# Design review: a minibinder against a GNAT-family acetyltransferase

The target is an acetyltransferase of the GNAT family from Hydrogenispora ethanolica; enzymes of this family transfer acetyl groups from acetyl-CoA. The binder is a 68-residue minibinder. Every structure here was computed, and each change in binding was predicted rather than measured.

Target sequence: MEMAITIRPENESDYQAVENLTREAFWDLYQPGCVEHLLAHKLRKVQAFLAELDYVAERDHQIVGNIMYSKAKISDENGNAHEVITFGPLSVLPSHQKEGVGSALIHHTKKLAAEMGIRRS

Starting binder sequence: SDRLLTVEAGELVFRVVLDPRGRVLRAVPIDDPDYEAYRAFIDDDILSLRARHRRTGRPKTHNILLGN

Here is the predicted structure of the unmutated complex.
Amino acid sequence: MEMAITIRPENESDYQAVENLTREAFWDLYQPGCVEHLLAHKLRKVQAFLAELDYVAERDHQIVGNIMYSKAKISDENGNAHEVITFGPLSVLPSHQKEGVGSALIHHTKKLAAEMGIRRS
Amino acid sequence: SDRLLTVEAGELVFRVVLDPRGRVLRAVPIDDPDYEAYRAFIDDDILSLRARHRRTGRPKTHNILLGN
């Protein structure tokens, strides 16, 4: 039986759980151990961080995924610059991977970003 | 003709080359010689950039929303 996934903003009471899930999601993926949970901790304090797009996925009262956004910039060879946004880390508990959690987080937050007008021309 | 983009994301700056169809031909972190890109692509209007530290293997991953 599949339980419904709730996508909601991260709050401070979630911080430890999010950092724990991030550690589990990236542990030994690219090197022994990982540092992505430290990045998640640091990003919340960086000025470019977009807290209004910091979301968790929750299933059965457990946080099973998280997505974080920050400001970025793209310039073309003519010097035309555009403010854009980037996301990372995108973290999903290994036990819940390949169940559409990551896609649901991306879909929800992309729609929210569009409604908030974060895109630049 | 090919397009050249400079992408400033997090602590890295990438030089990205796209072909006329919008496919990624190459991506290079230009501000940190210790990092190399090992995968870059566009899917669903998201430019995904994957770099790793040459010595430690530590990754830096960015997913830039190109639309909206």

## The site

The modelled interface was built mainly from strands. The binder's first strand ran along target residues Lys73 to Glu77, with backbone hydrogen bonds from Leu4, Thr6 and Glu8. Glu8 also formed a salt bridge with Lys73, while Leu5 and Val7 lay against Ile74.

The binder's sixth strand met the target's Val84 to Phe87. Asn63 bonded to Phe87 through both backbone and side chain, and Leu65 sat among Tyr69, Ile85, Phe87 and Lys110. Nearby, Arg58 touched Val35 and Pro59 touched Tyr30. Asp44 paired with Lys110, and Ile46 rested on Phe87.

## L4T and I64V

This variant combined L4T, in the first strand, with I64V, in the sixth. The modelled interaction got stronger, and both mutations were carried forward. Thr4 kept a backbone hydrogen bond to the target's Glu77 and still touched that residue; Val64 kept Ile64's contact with Val84. Thr is more polar than Leu, which may suit a neighbour as polar as Glu77, but the two effects were not separated.

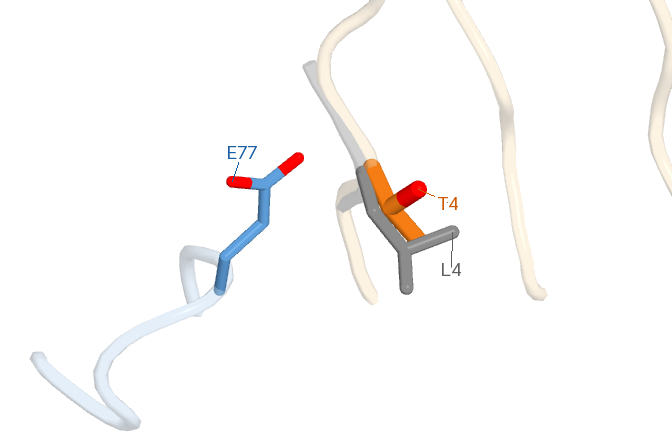
L4T beside the target's Glu77, with the old side chain in gray, the new one in orange and the target residue in blue. The close-ups each come from a single predicted structure, whose polar contacts are dashed; the description keeps to bonds found in a majority of the models.

## A9F and V64L

Here A9F, in the first strand, was paired with V64L, in the sixth. The modelled interaction became much weaker, so the incumbent stayed. Ala9 had only grazed the target's Ala72, while Val64 had rested on Val84. The prediction no longer settled on a definite docked arrangement, so no new contacts can be read. Both replacements were bulkier, and crowding is a plausible cause.

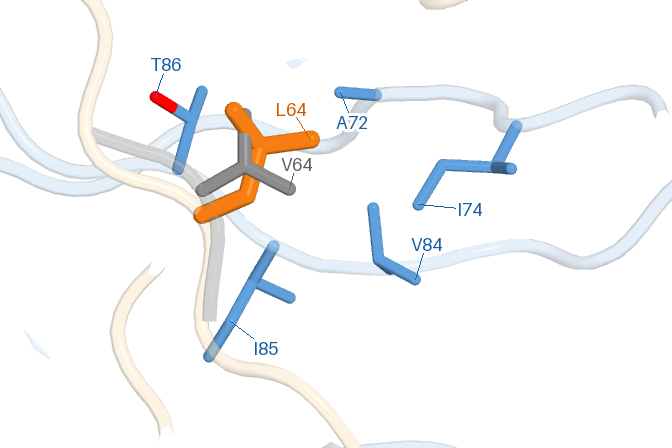
V64L near the target's Ala72, Ile74, Val84, Ile85 and Thr86.

## P59K and L65H

The next variant changed two sixth-strand residues, P59K and L65H. Its modelled interaction was far weaker, and neither mutation was kept. Pro59 had touched the target's Tyr30, and Leu65 had filled a largely hydrophobic cluster of Tyr69, Ile85 and Phe87, beside Lys110. Binding was not confidently placed after the change. His is more polar than Leu and probably suits that cluster less well, though P59K may have contributed.

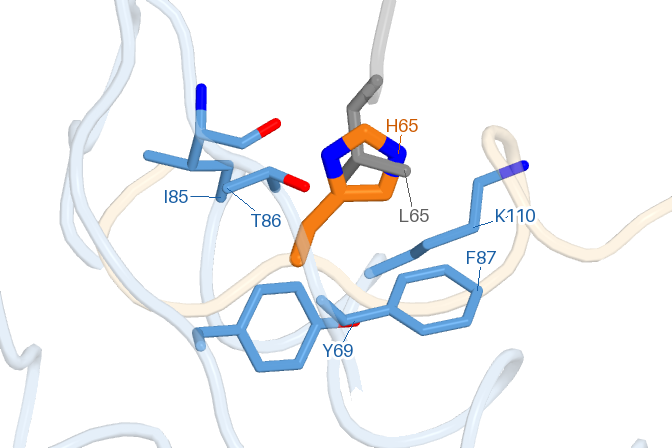
L65H, laid onto the earlier design's pose, near the target's Tyr69, Ile85, Thr86, Phe87 and Lys110.

## T6N and G57S

T6N altered the middle of the first strand and G57S the start of the sixth. Together they left the modelled interaction much weaker, and the incumbent was retained. Thr6 had shared a backbone-to-backbone hydrogen bond with the target's Ser75; Gly57 had made only slight contact with Gln31. With no reliable pose for the variant, the contacts cannot say which mutation did the harm.

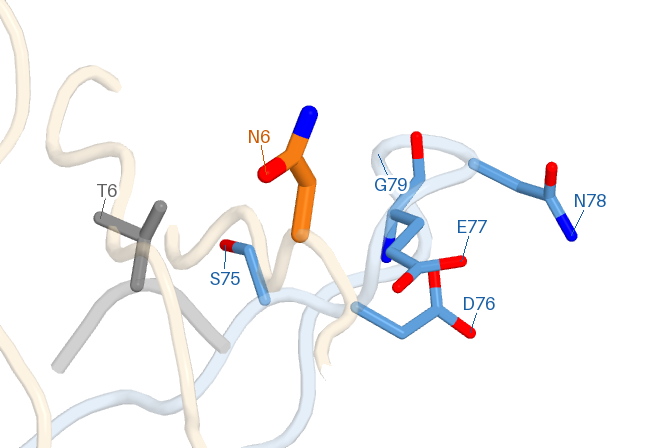
T6N, laid onto the earlier design's pose, near the target's Ser75, Asp76, Glu77, Asn78 and Gly79.

## R58T and L65F

R58T and L65F both fell in the sixth strand. The modelled interaction was again much weaker, and the design reverted to the incumbent. Arg58 had lain against the target's Gln31 and Val35, and Leu65 had held its place near Tyr69, Ile85, Phe87 and Lys110. No dependable docked arrangement emerged. Phe is as hydrophobic as the site would seem to ask, so its larger ring may have been the difficulty, but R58T clouds the comparison.

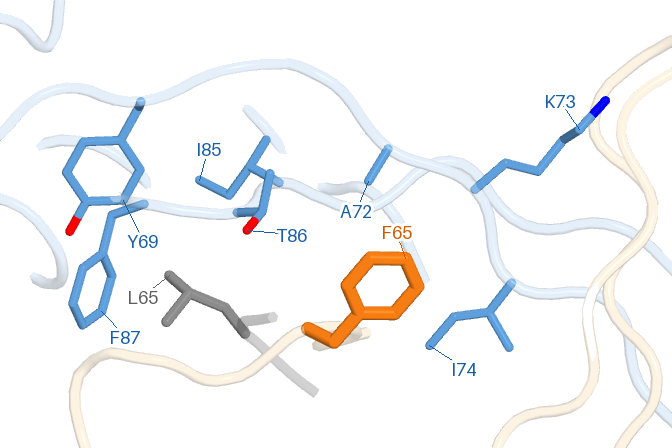
L65F, laid onto the earlier design's pose, near the target's Tyr69, Ala72, Lys73, Ile74, Ile85, Thr86 and Phe87.

## E8M, I46M and L65I

This variant joined E8M in the first strand, I46M in the fifth and L65I in the sixth. The modelled interaction weakened greatly, and none of the three was adopted. Met8 kept its backbone bond with the target's Lys73 but lost the salt bridge. Met46 still touched Phe87. Ile65 kept its backbone bond with Ile85 but no longer reached Tyr69. A new salt bridge between the binder's Asp45 and Lys110 did not make up the difference. Losing Glu8's charge opposite a Lys is a likely cost, though not an isolated one.

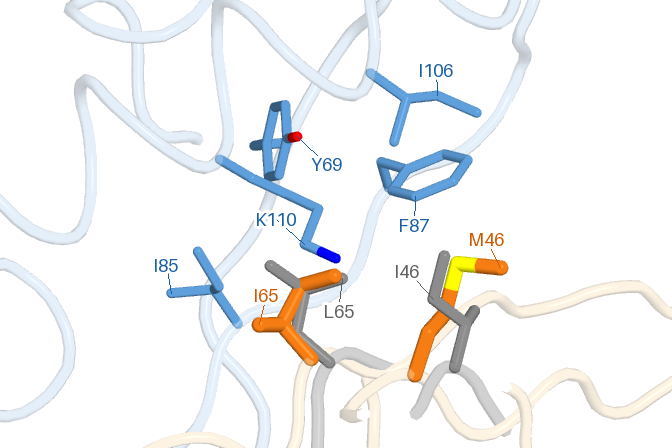
L65I and I46M near the target's Tyr69, Ile85, Phe87, Ile106 and Lys110.

## R58E and P59A

Two neighbours in the sixth strand changed, R58E and P59A. The modelled interaction grew stronger, and both became part of the incumbent. Glu58 kept contact with the target's Val35 but not Gln31, and Ala59 still touched Tyr30. The binder's Arg50 now formed a hydrogen bond with Tyr30, which may have helped. Meanwhile, Glu8's salt bridge with Lys73 disappeared, so the gain came despite a loss elsewhere.

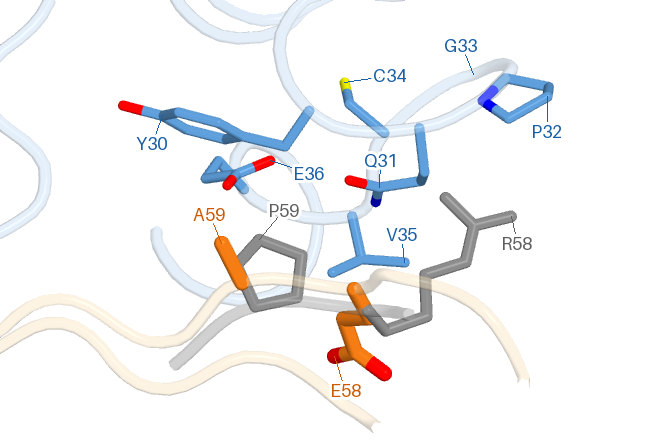
R58E and P59A near the target's Tyr30, Gln31, Pro32, Gly33, Cys34, Val35 and Glu36.

## A59F and H62P

A59F and H62P were both sixth-strand mutations. The outcome was a much weaker modelled interaction, leaving the incumbent unchanged. Phe59 kept the contact with the target's Tyr30, and residue 62 stayed at the fringe of Thr86 and Phe87. Asp45 even gained a salt bridge with Lys110. The listed contacts therefore do not explain the drop. Pro lacks a backbone NH and often disturbs strands, which makes H62P a reasonable suspect.

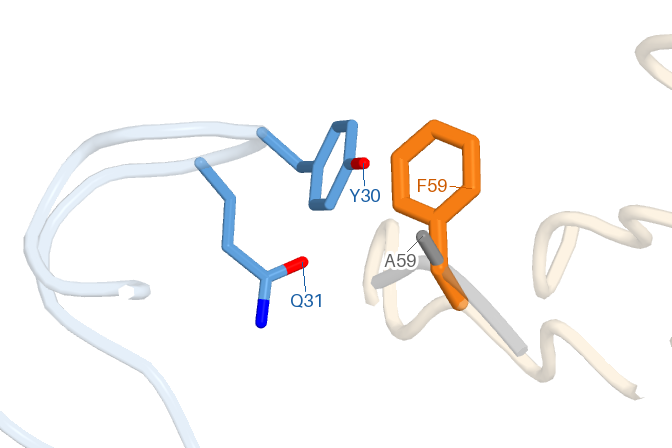
A59F near the target's Tyr30 and Gln31.

## V7I and N63L

V7I sat in the first strand and N63L in the sixth. The modelled interaction was much weaker, and neither was carried forward. Ile7 kept Val7's contact with the target's Ile74. Leu63 retained one backbone bond with Phe87, but the backbone bond to Thr86 and the side-chain bond to Phe87's backbone were gone. Leu65 also lost Tyr69. Leu cannot replace Asn's side-chain hydrogen bond, a probable part of the loss.

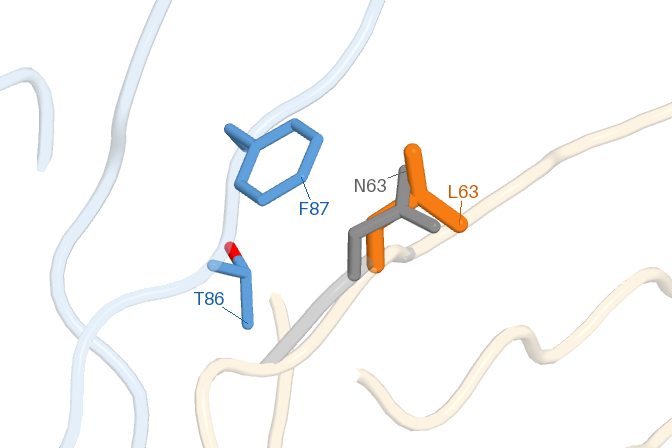
N63L near the target's Thr86 and Phe87.

## R39K and A59F

R39K, in the fourth strand, was tried with A59F, in the sixth. The modelled interaction was essentially unchanged, and the incumbent stayed as it was. Position 39 had no steady target contact before or after. Phe59 touched the target's Tyr30 as Ala59 had, and the Glu8 salt bridge with Lys73 returned. In this pairing, the aromatic side chain next to Tyr30 appeared to be tolerated without clear benefit.

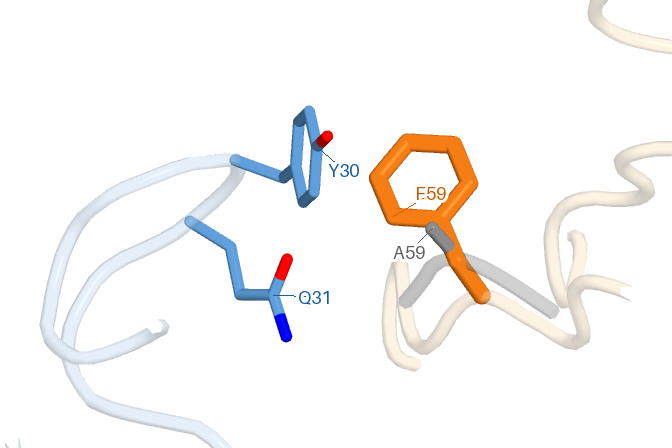
A59F near the target's Tyr30 and Gln31.

## S1H, Y35K and A59F

S1H lay in a loop, Y35K in the fourth strand and A59F in the sixth. This combination had a much weaker modelled interaction, and the incumbent held. Neither position 1 nor position 35 steadily touched the target in either design, while Phe59 still met Tyr30. Asn63 lost its backbone bond to Thr86. That loss alone hardly accounts for so large a fall; S1H or Y35K may have acted indirectly, perhaps through the binder's own fold.

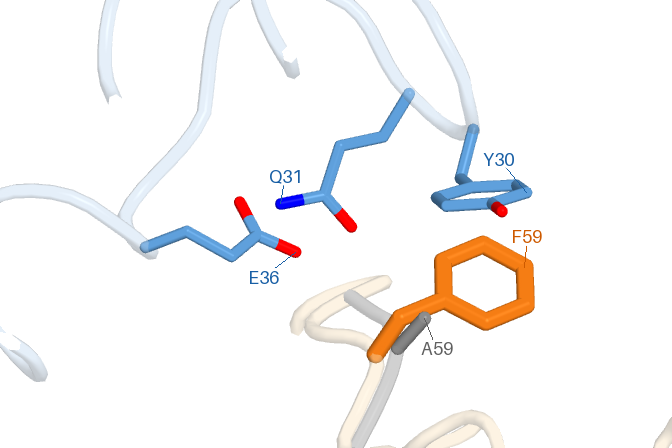
A59F near the target's Tyr30, Gln31 and Glu36.

## A59Y and N63Y

Both sixth-strand mutations, A59Y and N63Y, introduced a Tyr. The modelled interaction became far weaker, and both were dropped. Tyr59 kept contact with the target's Tyr30. Tyr63 preserved the backbone bonds to Thr86 and Phe87 but lost the Asn side chain's bond to Phe87's backbone. Glu8 regained its salt bridge with Lys73, and Gly67 gained a backbone bond to Arg119, yet neither offset the decline. Asn's small, polar side chain probably suits position 63 better than a bulky ring.

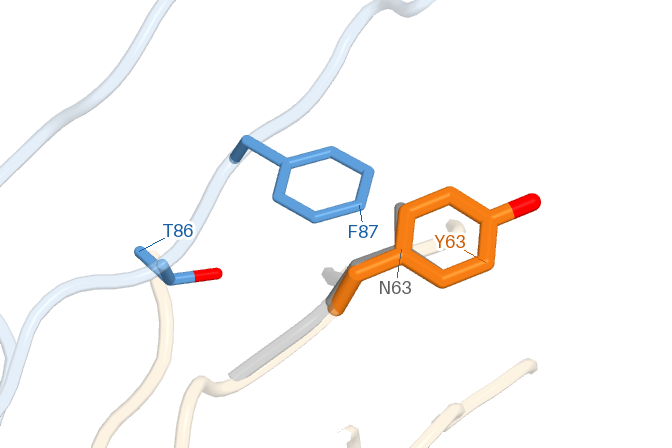
N63Y near the target's Thr86 and Phe87.

## V64I and L65K

V64I and L65K changed adjacent sixth-strand residues. The modelled interaction was much weaker, so the incumbent remained. Ile64 added contact with the target's Ile74 while keeping Val84. Lys65 kept its backbone bond with Ile85 and its contact with Lys110, but its side chain gave up Tyr69, Ile85 and Phe87. Placing a positive charge by Lys110, in place of a hydrophobic side chain, was probably unfavourable.

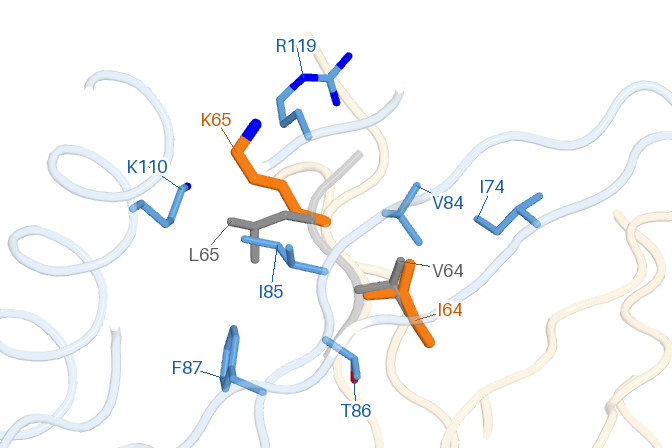
L65K and V64I near the target's Ile74, Val84, Ile85, Thr86, Phe87, Lys110 and Arg119.

## L5M and N63L

L5M changed the first strand and N63L the sixth. The modelled interaction weakened sharply, and the incumbent was kept. Leu5 had rested on the target's Ile74 and Asp76, while Asn63 had supplied its backbone and side-chain bonds around Thr86 and Phe87. The docked position was too uncertain to compare contacts. Leu's inability to make Asn's side-chain bond again offers a plausible reason, but L5M could share the blame.

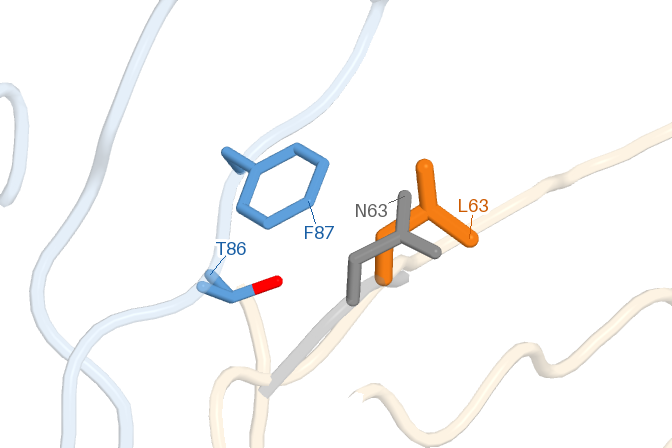
N63L near the target's Thr86 and Phe87.

## L5K and E58D

L5K placed a charge in the first strand, and E58D shortened an acidic side chain in the sixth. The modelled interaction was far weaker, and neither mutation was retained. Leu5 had touched the target's Ile74 and Asp76, and Glu58 had touched Val35. No trustworthy pose remained. Exchanging a hydrophobic side chain for a charged one beside Ile74 is a likely cost, although E58D was not tested separately.

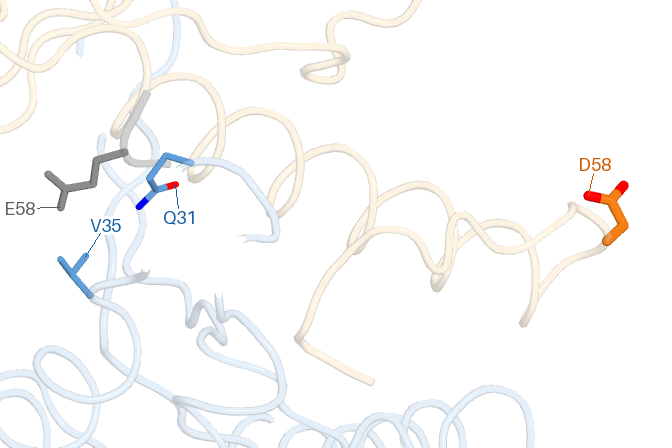
E58D, laid onto the earlier design's pose, near the target's Gln31 and Val35.

## E8L and V64I

E8L, in the first strand, was combined with V64I, in the sixth. The modelled interaction was weaker, plainly but not drastically, and the incumbent stayed. Leu8 kept its backbone bond with the target's Lys73 but lost its side-chain contact there; Ile64 still touched Val84. An uncharged Leu cannot complement a Lys as Glu can, which may explain some of the decline.

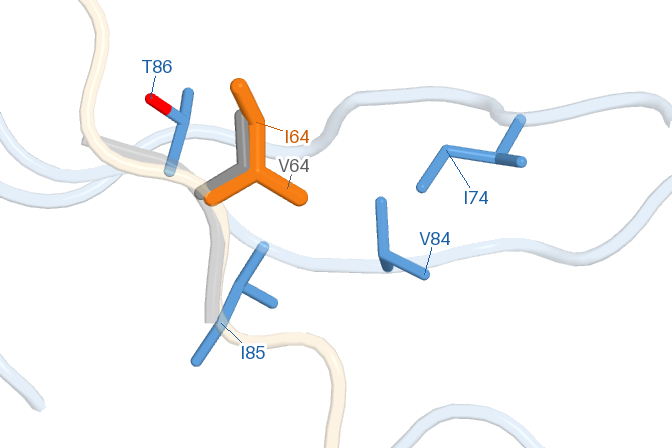
V64I near the target's Ile74, Val84, Ile85 and Thr86.

## D31N, A59F and K60V

This variant brought together D31N in a loop and A59F and K60V in the sixth strand. The modelled interaction became stronger, and all three mutations entered the incumbent. Phe59 kept the contact with the target's Tyr30, while positions 31 and 60 had no steady target contact before or after. Salt bridges appeared from Glu8 to Lys73 and from Asp45 to Lys110. Those may have helped, but similar bridges had appeared in variants that did not improve, so the contacts leave the gain only partly explained.

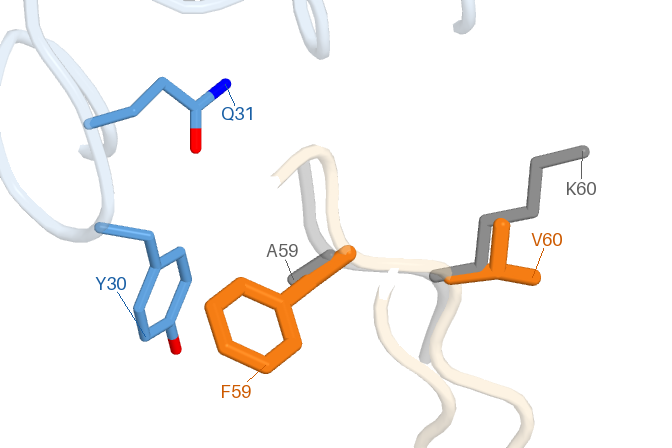
A59F and K60V near the target's Tyr30 and Gln31.

## V64I and L65K, repeated

The pair V64I and L65K was tested again, now on the updated incumbent. The modelled interaction was once more much weaker, and neither was adopted. Ile64 touched the target's Ile74 and Val84. Lys65 kept its backbone bond with Ile85 and contacts with Ile85 and Lys110, but lost Tyr69 and Phe87. Asp45's salt bridge with Lys110 also vanished. Lys remained a doubtful replacement for Leu in this cluster, with like charges near each other.

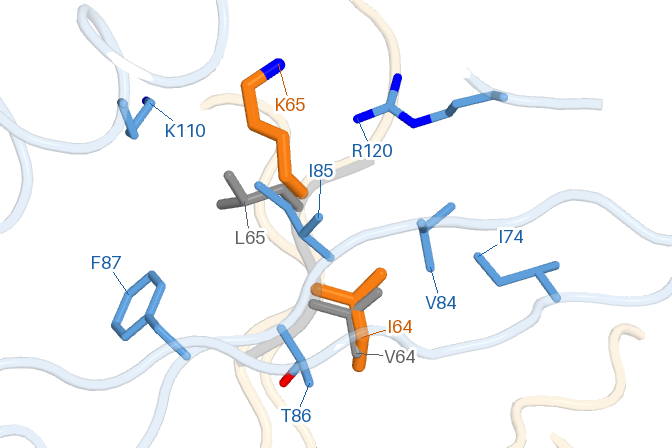
L65K and V64I near the target's Ile74, Val84, Ile85, Thr86, Phe87, Lys110 and Arg120.

## The resulting design

The best design overall was the variant that added D31N, A59F and K60V. Relative to the start it carried L4T, D31N, R58E, P59F, K60V and I64V, and its modelled interaction was much stronger.

Final binder sequence: SDRTLTVEAGELVFRVVLDPRGRVLRAVPINDPDYEAYRAFIDDDILSLRARHRRTGEFVTHNVLLGN

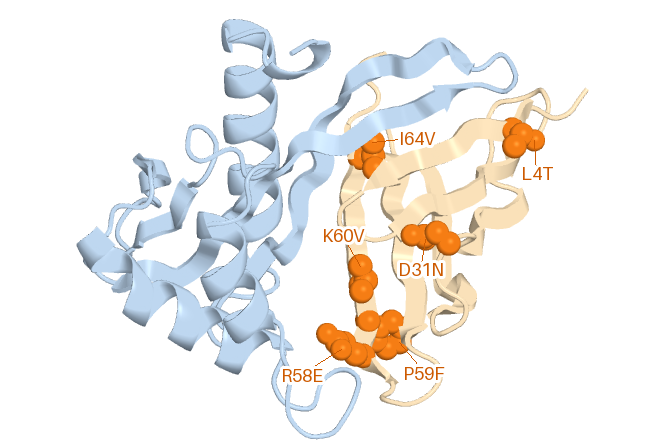
The whole final complex, with the target in pale blue, the binder in pale orange and the side chains that differ from the start as orange spheres.

## What this target wants from a binder

The predictions favor two strands that keep their backbone bonds along the target's Lys73 to Glu77 and Thr86 to Phe87. Because most mutations were tested in company, the advice on individual positions remains provisional.

In the first strand, they favor Thr at position 4, a hydrophobic Leu at 5 beside Ile74, and an acidic Glu at 8 facing Lys73. Met and Leu at position 8 both appeared in weaker variants. Acidic residues at 44 and 45 can pair with Lys110, but that pairing alone did not secure a stronger prediction.

In the sixth strand, Asn63 is best kept for its side-chain bond to Phe87's backbone; Leu and Tyr both lost it wherever contacts could be read. Val suits position 64 against Val84, while the larger Leu and Ile appeared only in weaker combinations after Val was adopted. Leu65 looks the most demanding: His, Phe, Ile and Lys all came with large predicted losses, so polarity, charge and even modest changes of shape are best avoided there.

Near Tyr30 and Val35 there is more freedom. Glu worked at position 58, and both Ala and Phe were accommodated at 59, although Phe's own contribution was never isolated. Changes away from the interface also deserve care, since their predicted effects could not be read from contacts alone.